The target was competence protein ComEA, a helix-hairpin-helix repeat protein from Alteromonadaceae: MKKLKYLILSAALVSGCAFMPAQAAETAPKEVMTQAFEAKLDINKASAEELTALPGVGMKKAAEIVKFRELNGNFKSVDELVNVKGIGVKMVAKISGLVKV

The starting design was a 66-residue minibinder: DEDEEEELEELITAITFQIRLTIIRIRRLRREGPGRRSRRAIRALIAQLAALIIILIILLRERHHN

Modelled complex:
């Protein structure tokens, strides 16, 4: 059952009515959630700053990602991130839902 | 149940990521200089940021109650 999605939708409707225009109460939370989950970060185009938005990726790891793609060409898959210094399989698993190639 | 908690953590992670990304984009627009187009874009990003923060607060309250 997708209880969590319904719970968020229900809670947003109650809270949103107090802080949003009437039309936005139902649409804005859905639209924001949809954009949040569909707007994956392109690791071949992202700046080092944008890469720091990823959990566990600080400025040093972000610089290593940029360095890797500059030296080796664009990433062909998200899994290639494990080849970047300081990024292991656990970190790739954590961020794989947030990025795209 | 455990599947719901894992989905909750995934949602929190995704929303936190989007908040950080939005903040970074606002900072970049401020560095590019104040102009009419920049102010309009910044206002839109601030509205998006406010909505994301509200969603995050809701998700964090749900996690706390479990």
């Amino acid at each position: 059952m997708k209880k969590l999605k319904y719970l968020i939708l229900s809670a947003a409707l109650v809270s949103g009515c107090a802080f949003m225009p009437a039309q936005a109460a139902e649409t804005a939370p859905k639209e924001v959630m949809t954009q949040a989950f569909e707007a994956k970060l392109d690791i071949n185009k992202a700046s080092a700053e944008e890469l720091t938005a990823l959990p566990g990726v600080g400025m040093k790891k972000a610089a290593e990602i940029v360095k890797f793609r500059e030296l080796n060409g664009n990433f062909k898959s998200v899994d290639e991130l494990v080849n970047v210094k300081g990024i292991g399989v656990k970190m790739v698993a954590k961020i794989s839902g947030l990025v795209k190639v | 149940d455990e599947d719901e908690e894992e989905e909750l953590e995934e949602l929190i992670t995704a929303i936190t990521f989007q908040i950080r990304l939005t903040i970074i984009r606002i900072r970049r627009l401020r560095r590019e200089g104040p102009g009419r187009r920049s102010r309009r874009a910044i206002r839109a990003l601030i509205a998006q940021l406010a909505a994301l923060i509200i969603i995050l607060i809701i998700l964090l309250r749900e996690r706390h109650h479990n």

The binder's first helix lay across a hydrophobic patch formed by target Ala36, Phe37, Leu41, Ala53, Leu54 and Leu98, and reached an acidic edge at target Glu49 and Glu50. Its second helix met target Val32 and Met33, and both helices touched residues near the target's N-terminus. All structures and effects on binding described here came from computational prediction, not from laboratory measurement.

## Mutant 1: Gln18 and Ile58

Following mutation of binder glutamine 18 to leucine and isoleucine 58 to histidine, predicted binding to the target was essentially unaltered. In the first helix, Gln18 had rested against target Ala36 and hydrogen-bonded to the backbone of Ala39. Leucine touched both alanines but could not form that bond. In the second helix, His58 gave up the contact with target Ala11. Neither mutation was kept.

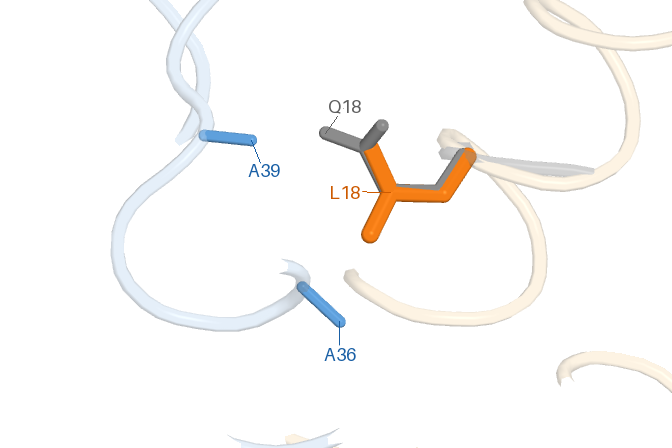
Glutamine 18 to leucine, with the old side chain in gray overlaid on the new pose, the new one in orange, and target Ala36 and Ala39 in blue. Throughout, dashed lines are the polar contacts of just the one model drawn; the text follows the consensus of the predictions, so the two can differ.

## Mutant 2: Arg20 and Ile24

With arginine 20 changed to phenylalanine and isoleucine 24 to asparagine, the modelled association seemed to deteriorate sharply. Both first-helix residues had leaned on target Ala53, and Ile24 also on Glu49 and Glu50. The mutant could not be placed reliably on the target, and the damage could not be assigned to either mutation alone. Both were discarded.

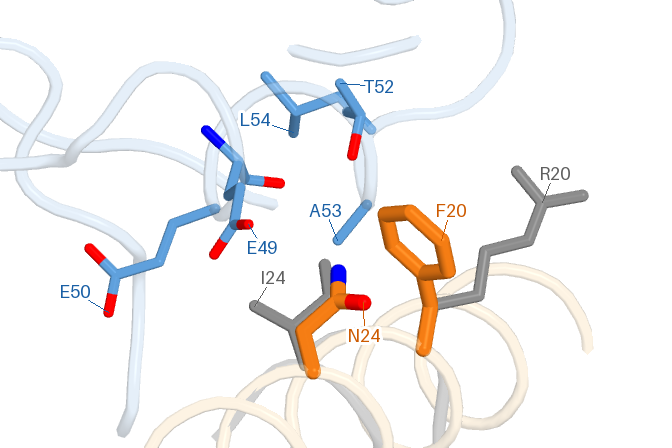
Arginine 20 to phenylalanine and isoleucine 24 to asparagine, overlaid on the earlier pose beside target Glu49, Glu50 and Ala53.

## Mutant 3: Ile54

Consider isoleucine 54 to arginine. Relative to the running best, predicted affinity was raised. Ile54, in the second helix, had made no lasting contact with the target, and arginine only grazed target Met20, which hardly explained the gain. A charged side chain may simply have suited this peripheral position better than a hydrophobic one. This mutant became the running best.

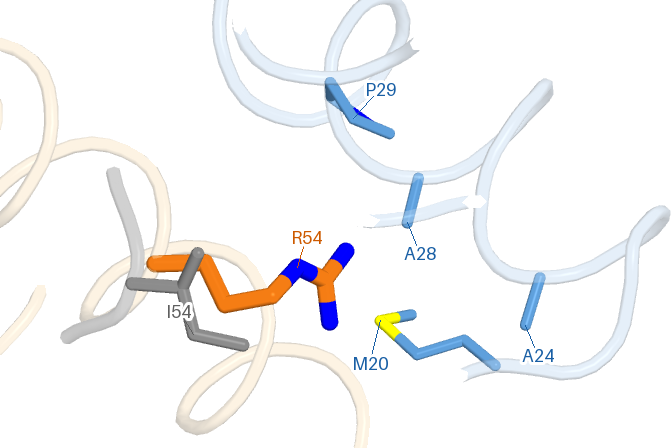
Isoleucine 54 to arginine, with target Met20, Ala24, Ala28 and Pro29.

## Mutant 4: Arg20

According to the model, arginine 20 to tyrosine likely diminished binding severely. Arg20 had lain against target Ala53, whereas the tyrosine mutant found no dependable binding position and was dropped. Together with the earlier phenylalanine, this suggested that a rigid aromatic ring was a poor substitute here for arginine's flexible, positively charged side chain.

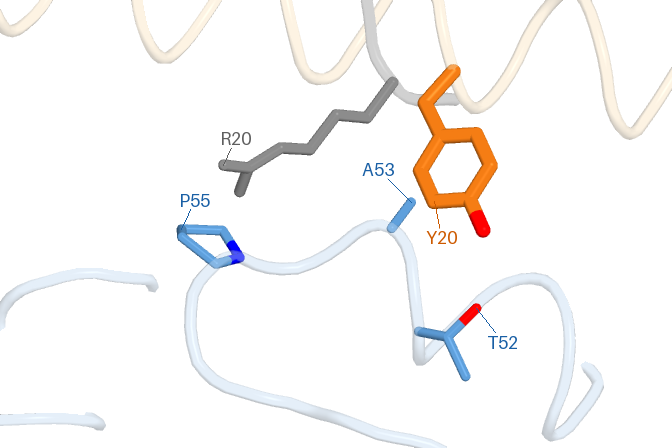
Arginine 20 to tyrosine, with target Thr52, Ala53 and Pro55.

## Mutant 5: Ile58

Following mutation of isoleucine 58 to glutamine, computed binding was about the same. Isoleucine had sat against target Ala11, which the polar glutamine merely brushed. As with histidine at this position, weakening that contact appeared to cost little. The running best retained Ile58.

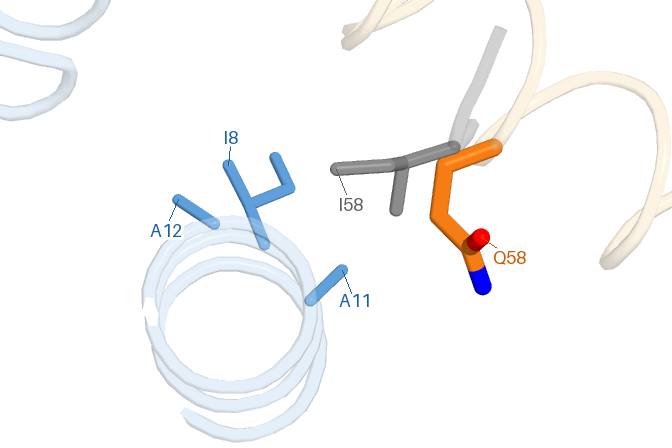
Isoleucine 58 to glutamine, with target Ile8, Ala11 and Ala12.

## Mutant 6: Ile24

With isoleucine 24 changed to aspartate, the predicted association seemed to deteriorate greatly. Ile24 had fitted against target Glu49, Glu50 and Ala53, but no trustworthy arrangement emerged for the mutant, which was rejected. Repulsion from the glutamates was plausible. However, neutral asparagine had been part of a similar setback, so the loss of hydrophobic bulk or helix stability may also have mattered.

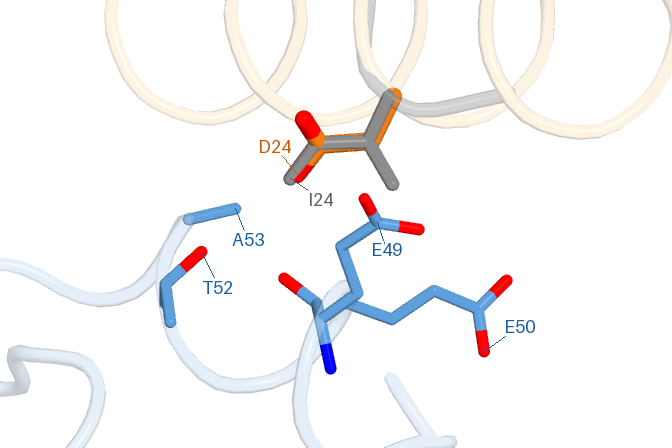
Isoleucine 24 to aspartate, overlaid on the earlier pose beside target Glu49, Glu50 and Ala53.

## Mutant 7: Glu62

Consider glutamate 62 to threonine. Against the running best, expected affinity was neither raised nor lowered. Glu62, near the end of the second helix, had touched target Leu7, while the shorter threonine had no regular partner. That contact therefore looked dispensable, and the mutation was not kept.

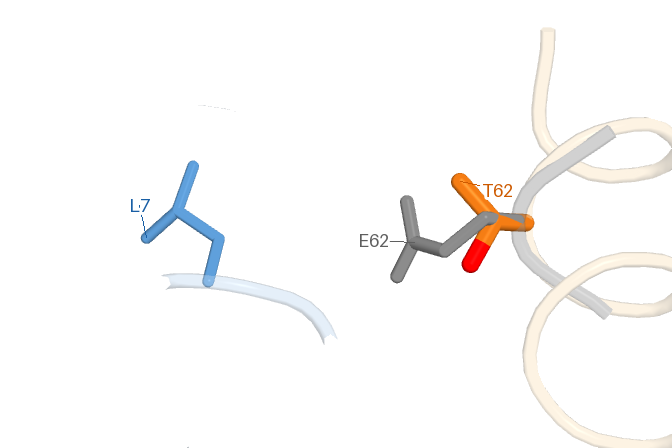
Glutamate 62 to threonine, with target Leu7.

## Mutant 8: Glu5 and Ala14

From what the model said, glutamate 5 to arginine together with alanine 14 to valine likely enhanced binding. Position 5 had no persistent target contact in either form. Further along the first helix, Ala14 had scarcely reached target Ala36 and Leu98, whereas valine nestled against both and against Phe37. Binder Gln18 also gained a hydrogen bond to the backbone of target Ala36.

Valine's additional methyl groups plausibly filled spare room in the hydrophobic patch, although a contribution from the charge reversal at position 5 could not be excluded. Both mutations were carried forward.

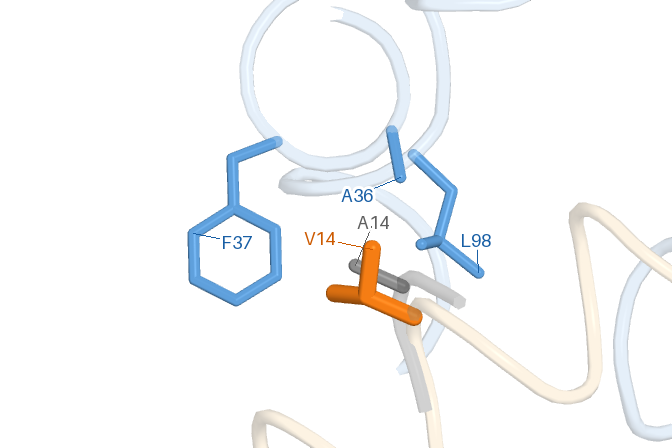
Alanine 14 to valine, with target Ala36, Phe37 and Leu98.

## Mutant 9: Arg25

Following mutation of arginine 25 to asparagine, predicted binding was reduced. From the first helix, Arg25 had formed a salt bridge with target Glu50. Asparagine, shorter and uncharged, made only glancing contact with it. The acidic edge appeared to reward both reach and positive charge, and Arg25 stayed.

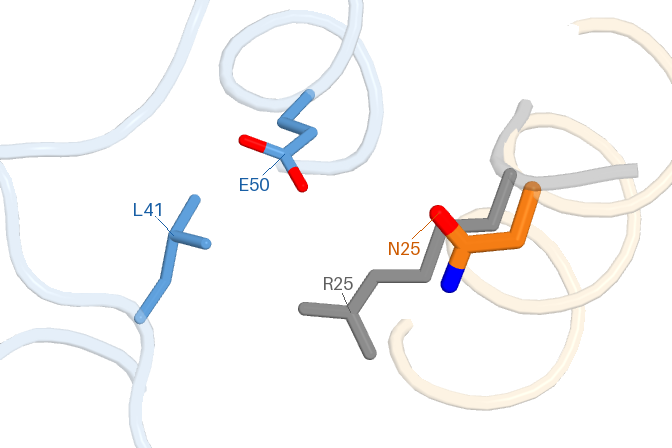
Arginine 25 to asparagine, with target Leu41 and Glu50.

## Mutant 10: Phe17 and Ala44

With phenylalanine 17 changed to valine and alanine 44 to leucine, the computed association seemed to weaken. Phe17, midway along the first helix, had spanned target Leu41, Ala53, Leu54 and Leu98; valine reached only Ala53 and Leu98. Binder Val14 also parted from target Phe37, binder Ile24 from target Ala53, and binder Gln18 lost its hydrogen bond to target Ala36.

Position 44, in the second helix, did not engage the target before or after. Losing the ring was thus the likelier cause, though it was not tested alone. Neither mutation was kept.

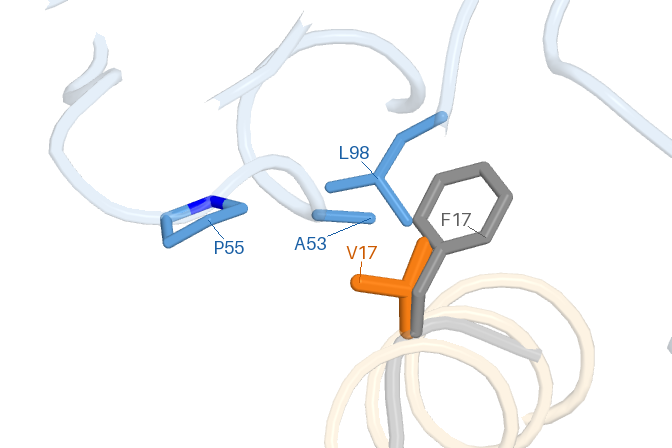
Phenylalanine 17 to valine, with the old binder overlaid on the new pose beside target Ala53, Pro55 and Leu98.

## Mutant 11: Phe17 and Leu52

Consider phenylalanine 17 to alanine, paired with leucine 52 to lysine. Relative to the running best, predicted affinity was greatly lowered. Ala17 held on to only target Leu98, and Lys52 lost the leucine's contact with target Val32. The binder shifted, separating its Gln18 from target Ala36 and its Ala51 from target Val32. Stripping hydrophobic contacts from both helices probably unseated it, although each mutation's share was unknown. Both were discarded.

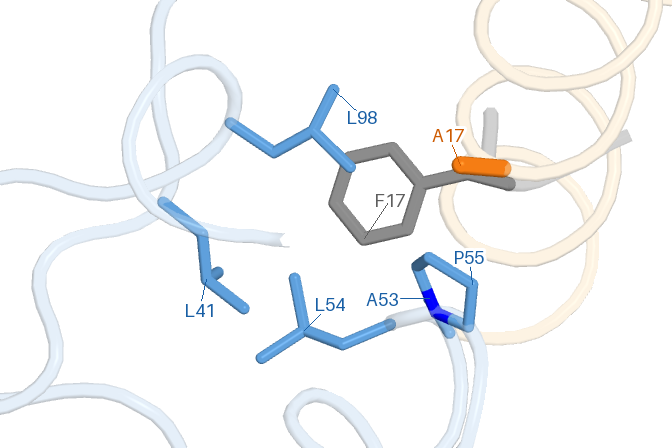
Phenylalanine 17 to alanine, with target Leu41, Ala53, Leu54 and Leu98.

## Mutant 12: Leu21

By the model's account, leucine 21 to tryptophan likely had little effect on binding. Leu21, in the first helix, had contacted target Leu41, Glu50 and Ala53. Tryptophan lay against Ala39, Lys40 and Leu41 and hydrogen-bonded to Glu50, while binder Ile15 picked up target Phe37. In exchange, binder Arg25 lost its salt bridge, and binder Ala51 and Leu52 left target Val32. The gains and losses apparently cancelled, and Leu21 remained.

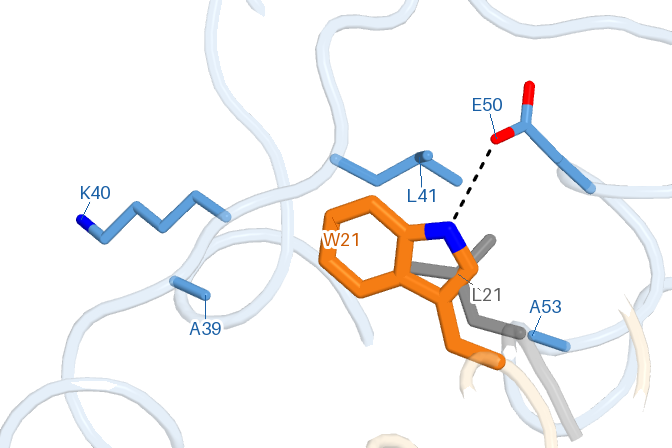
Leucine 21 to tryptophan, with target Ala39, Lys40, Leu41, Glu50 and Ala53.

## Mutant 13: Gln18 and Ala47

Following mutation of glutamine 18 to methionine and alanine 47 to valine, modelled binding was reduced. Methionine touched target Ala36 and Ala39 but lacked glutamine's hydrogen bonds to their backbone. In the second helix, position 47 went from skimming target Thr27 to resting on Met20. Binder Arg28 gained a salt bridge to target Glu50, but binder Leu11 and Val14 lost target Phe37, and binder Leu52 lost target Val32.

Because the earlier mutant with leucine at position 18 had been tolerated, the missing hydrogen bonds were perhaps only part of the explanation, alongside the looser packing. Neither mutation was adopted.

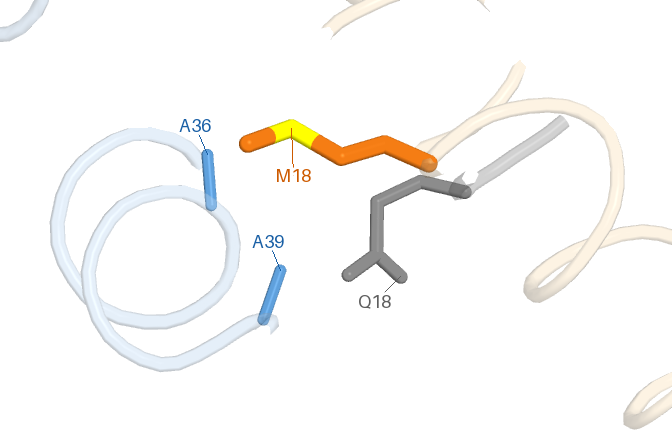
Glutamine 18 to methionine, with target Ala36 and Ala39.

## Mutant 14: Glu4 and Ile15

With glutamate 4 changed to alanine and isoleucine 15 to methionine, both in the first helix, the predicted association seemed to hold. Ala4 forfeited a salt bridge with target Lys3. Met15 settled against target Met33, where isoleucine had only lightly touched Met33 and Ala36, and the binder moved on the target. Closer packing may have offset the lost charge pair. The running best was unchanged.

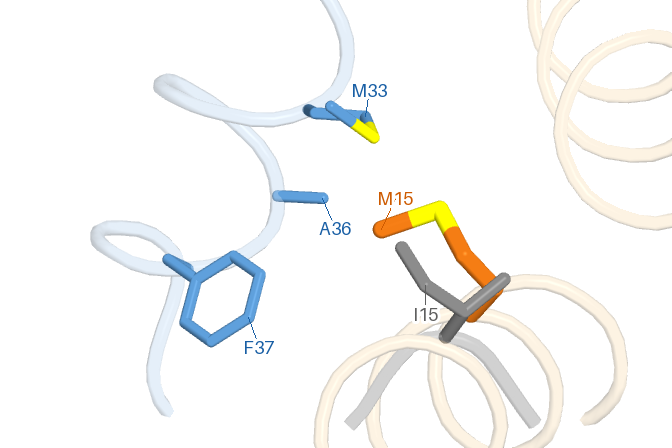
Isoleucine 15 to methionine, with target Met33, Ala36 and Phe37.

## Mutant 15: Ile55

Consider isoleucine 55 to valine. Compared with the running best, computed affinity was raised. Ile55, in the second helix, had contacted target Val32 and Met33. Valine kept both and added Pro29, although binder Ala51 eased away from target Val32. Being one carbon smaller but still branched and hydrophobic, valine may have let this stretch of the target fit more snugly. The mutation was carried forward.

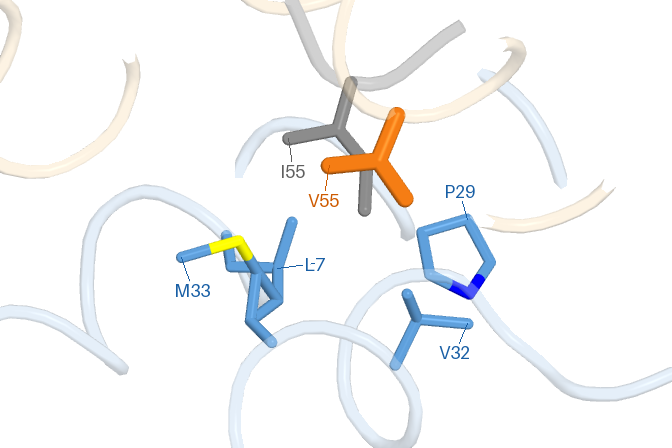
Isoleucine 55 to valine, with target Pro29, Val32 and Met33.

## Mutant 16: Ile46 and Ala51

The model indicated that isoleucine 46 to glutamate with alanine 51 to glycine likely had no appreciable effect on binding. Both lay in the second helix, where position 46 remained without a stable target partner and position 51 still only brushed target Val32. Contacts appeared between binder Leu11, Ile58 and Glu62 and target Leu4, Ala11 and Leu7, respectively, but brought no evident net benefit. Neither mutation was kept.

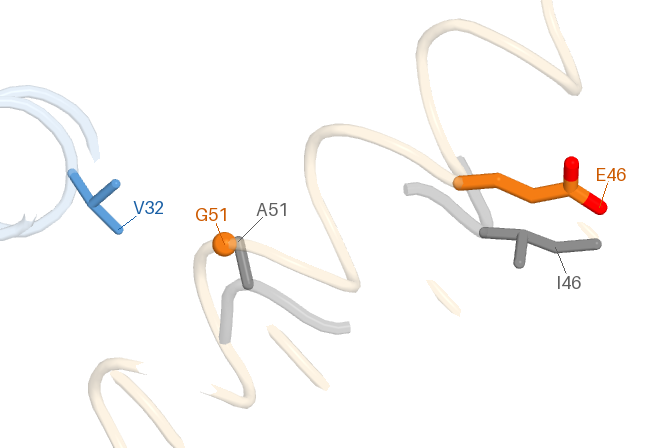
Isoleucine 46 to glutamate and alanine 51 to glycine, with target Val32.

## The resulting design

The best design overall combined glutamate 5 to arginine, alanine 14 to valine, isoleucine 54 to arginine and isoleucine 55 to valine. It was predicted to bind far better than the starting design, and its interface was modelled with confidence.

Its sequence was: DEDEREELEELITVITFQIRLTIIRIRRLRREGPGRRSRRAIRALIAQLAALIRVLIILLRERHHN

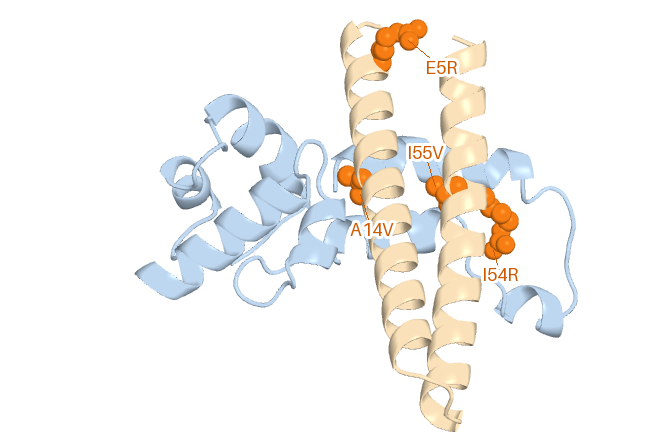
The whole final complex, with the target in pale blue, the binder in pale orange and the mutated side chains as orange spheres.

The predictions favored a hydrophobic face on the binder's first helix, with a large ring at position 17 covering target Leu41, Ala53, Leu54 and Leu98. Beside it, compact Val14 met target Ala36, Phe37 and Leu98, although its benefit was seen only together with Arg5. Binder Leu21 and Ile24 extended this face toward the acidic edge, and Gln18 supplied hydrogen bonds to the target backbone. Long, positive side chains were preferred at binder position 20, against target Ala53, and position 25, paired with target Glu50. Binder Arg31 paired with target Glu49 but was never varied.

On the second helix, the predictions favored a small branched hydrophobic residue at position 55, against target Pro29, Val32 and Met33, with binder Leu52 alongside. They also favored arginine at position 54, which formed a salt bridge with target Glu26 in the final complex. Changes at binder positions 58 and 62, or extra bulk at 21, offered little. The changes to avoid, by these predictions, were aromatic rings at binder position 20, short polar or acidic residues at 24, a short neutral residue at 25 and, judging from paired mutations, small side chains at 17.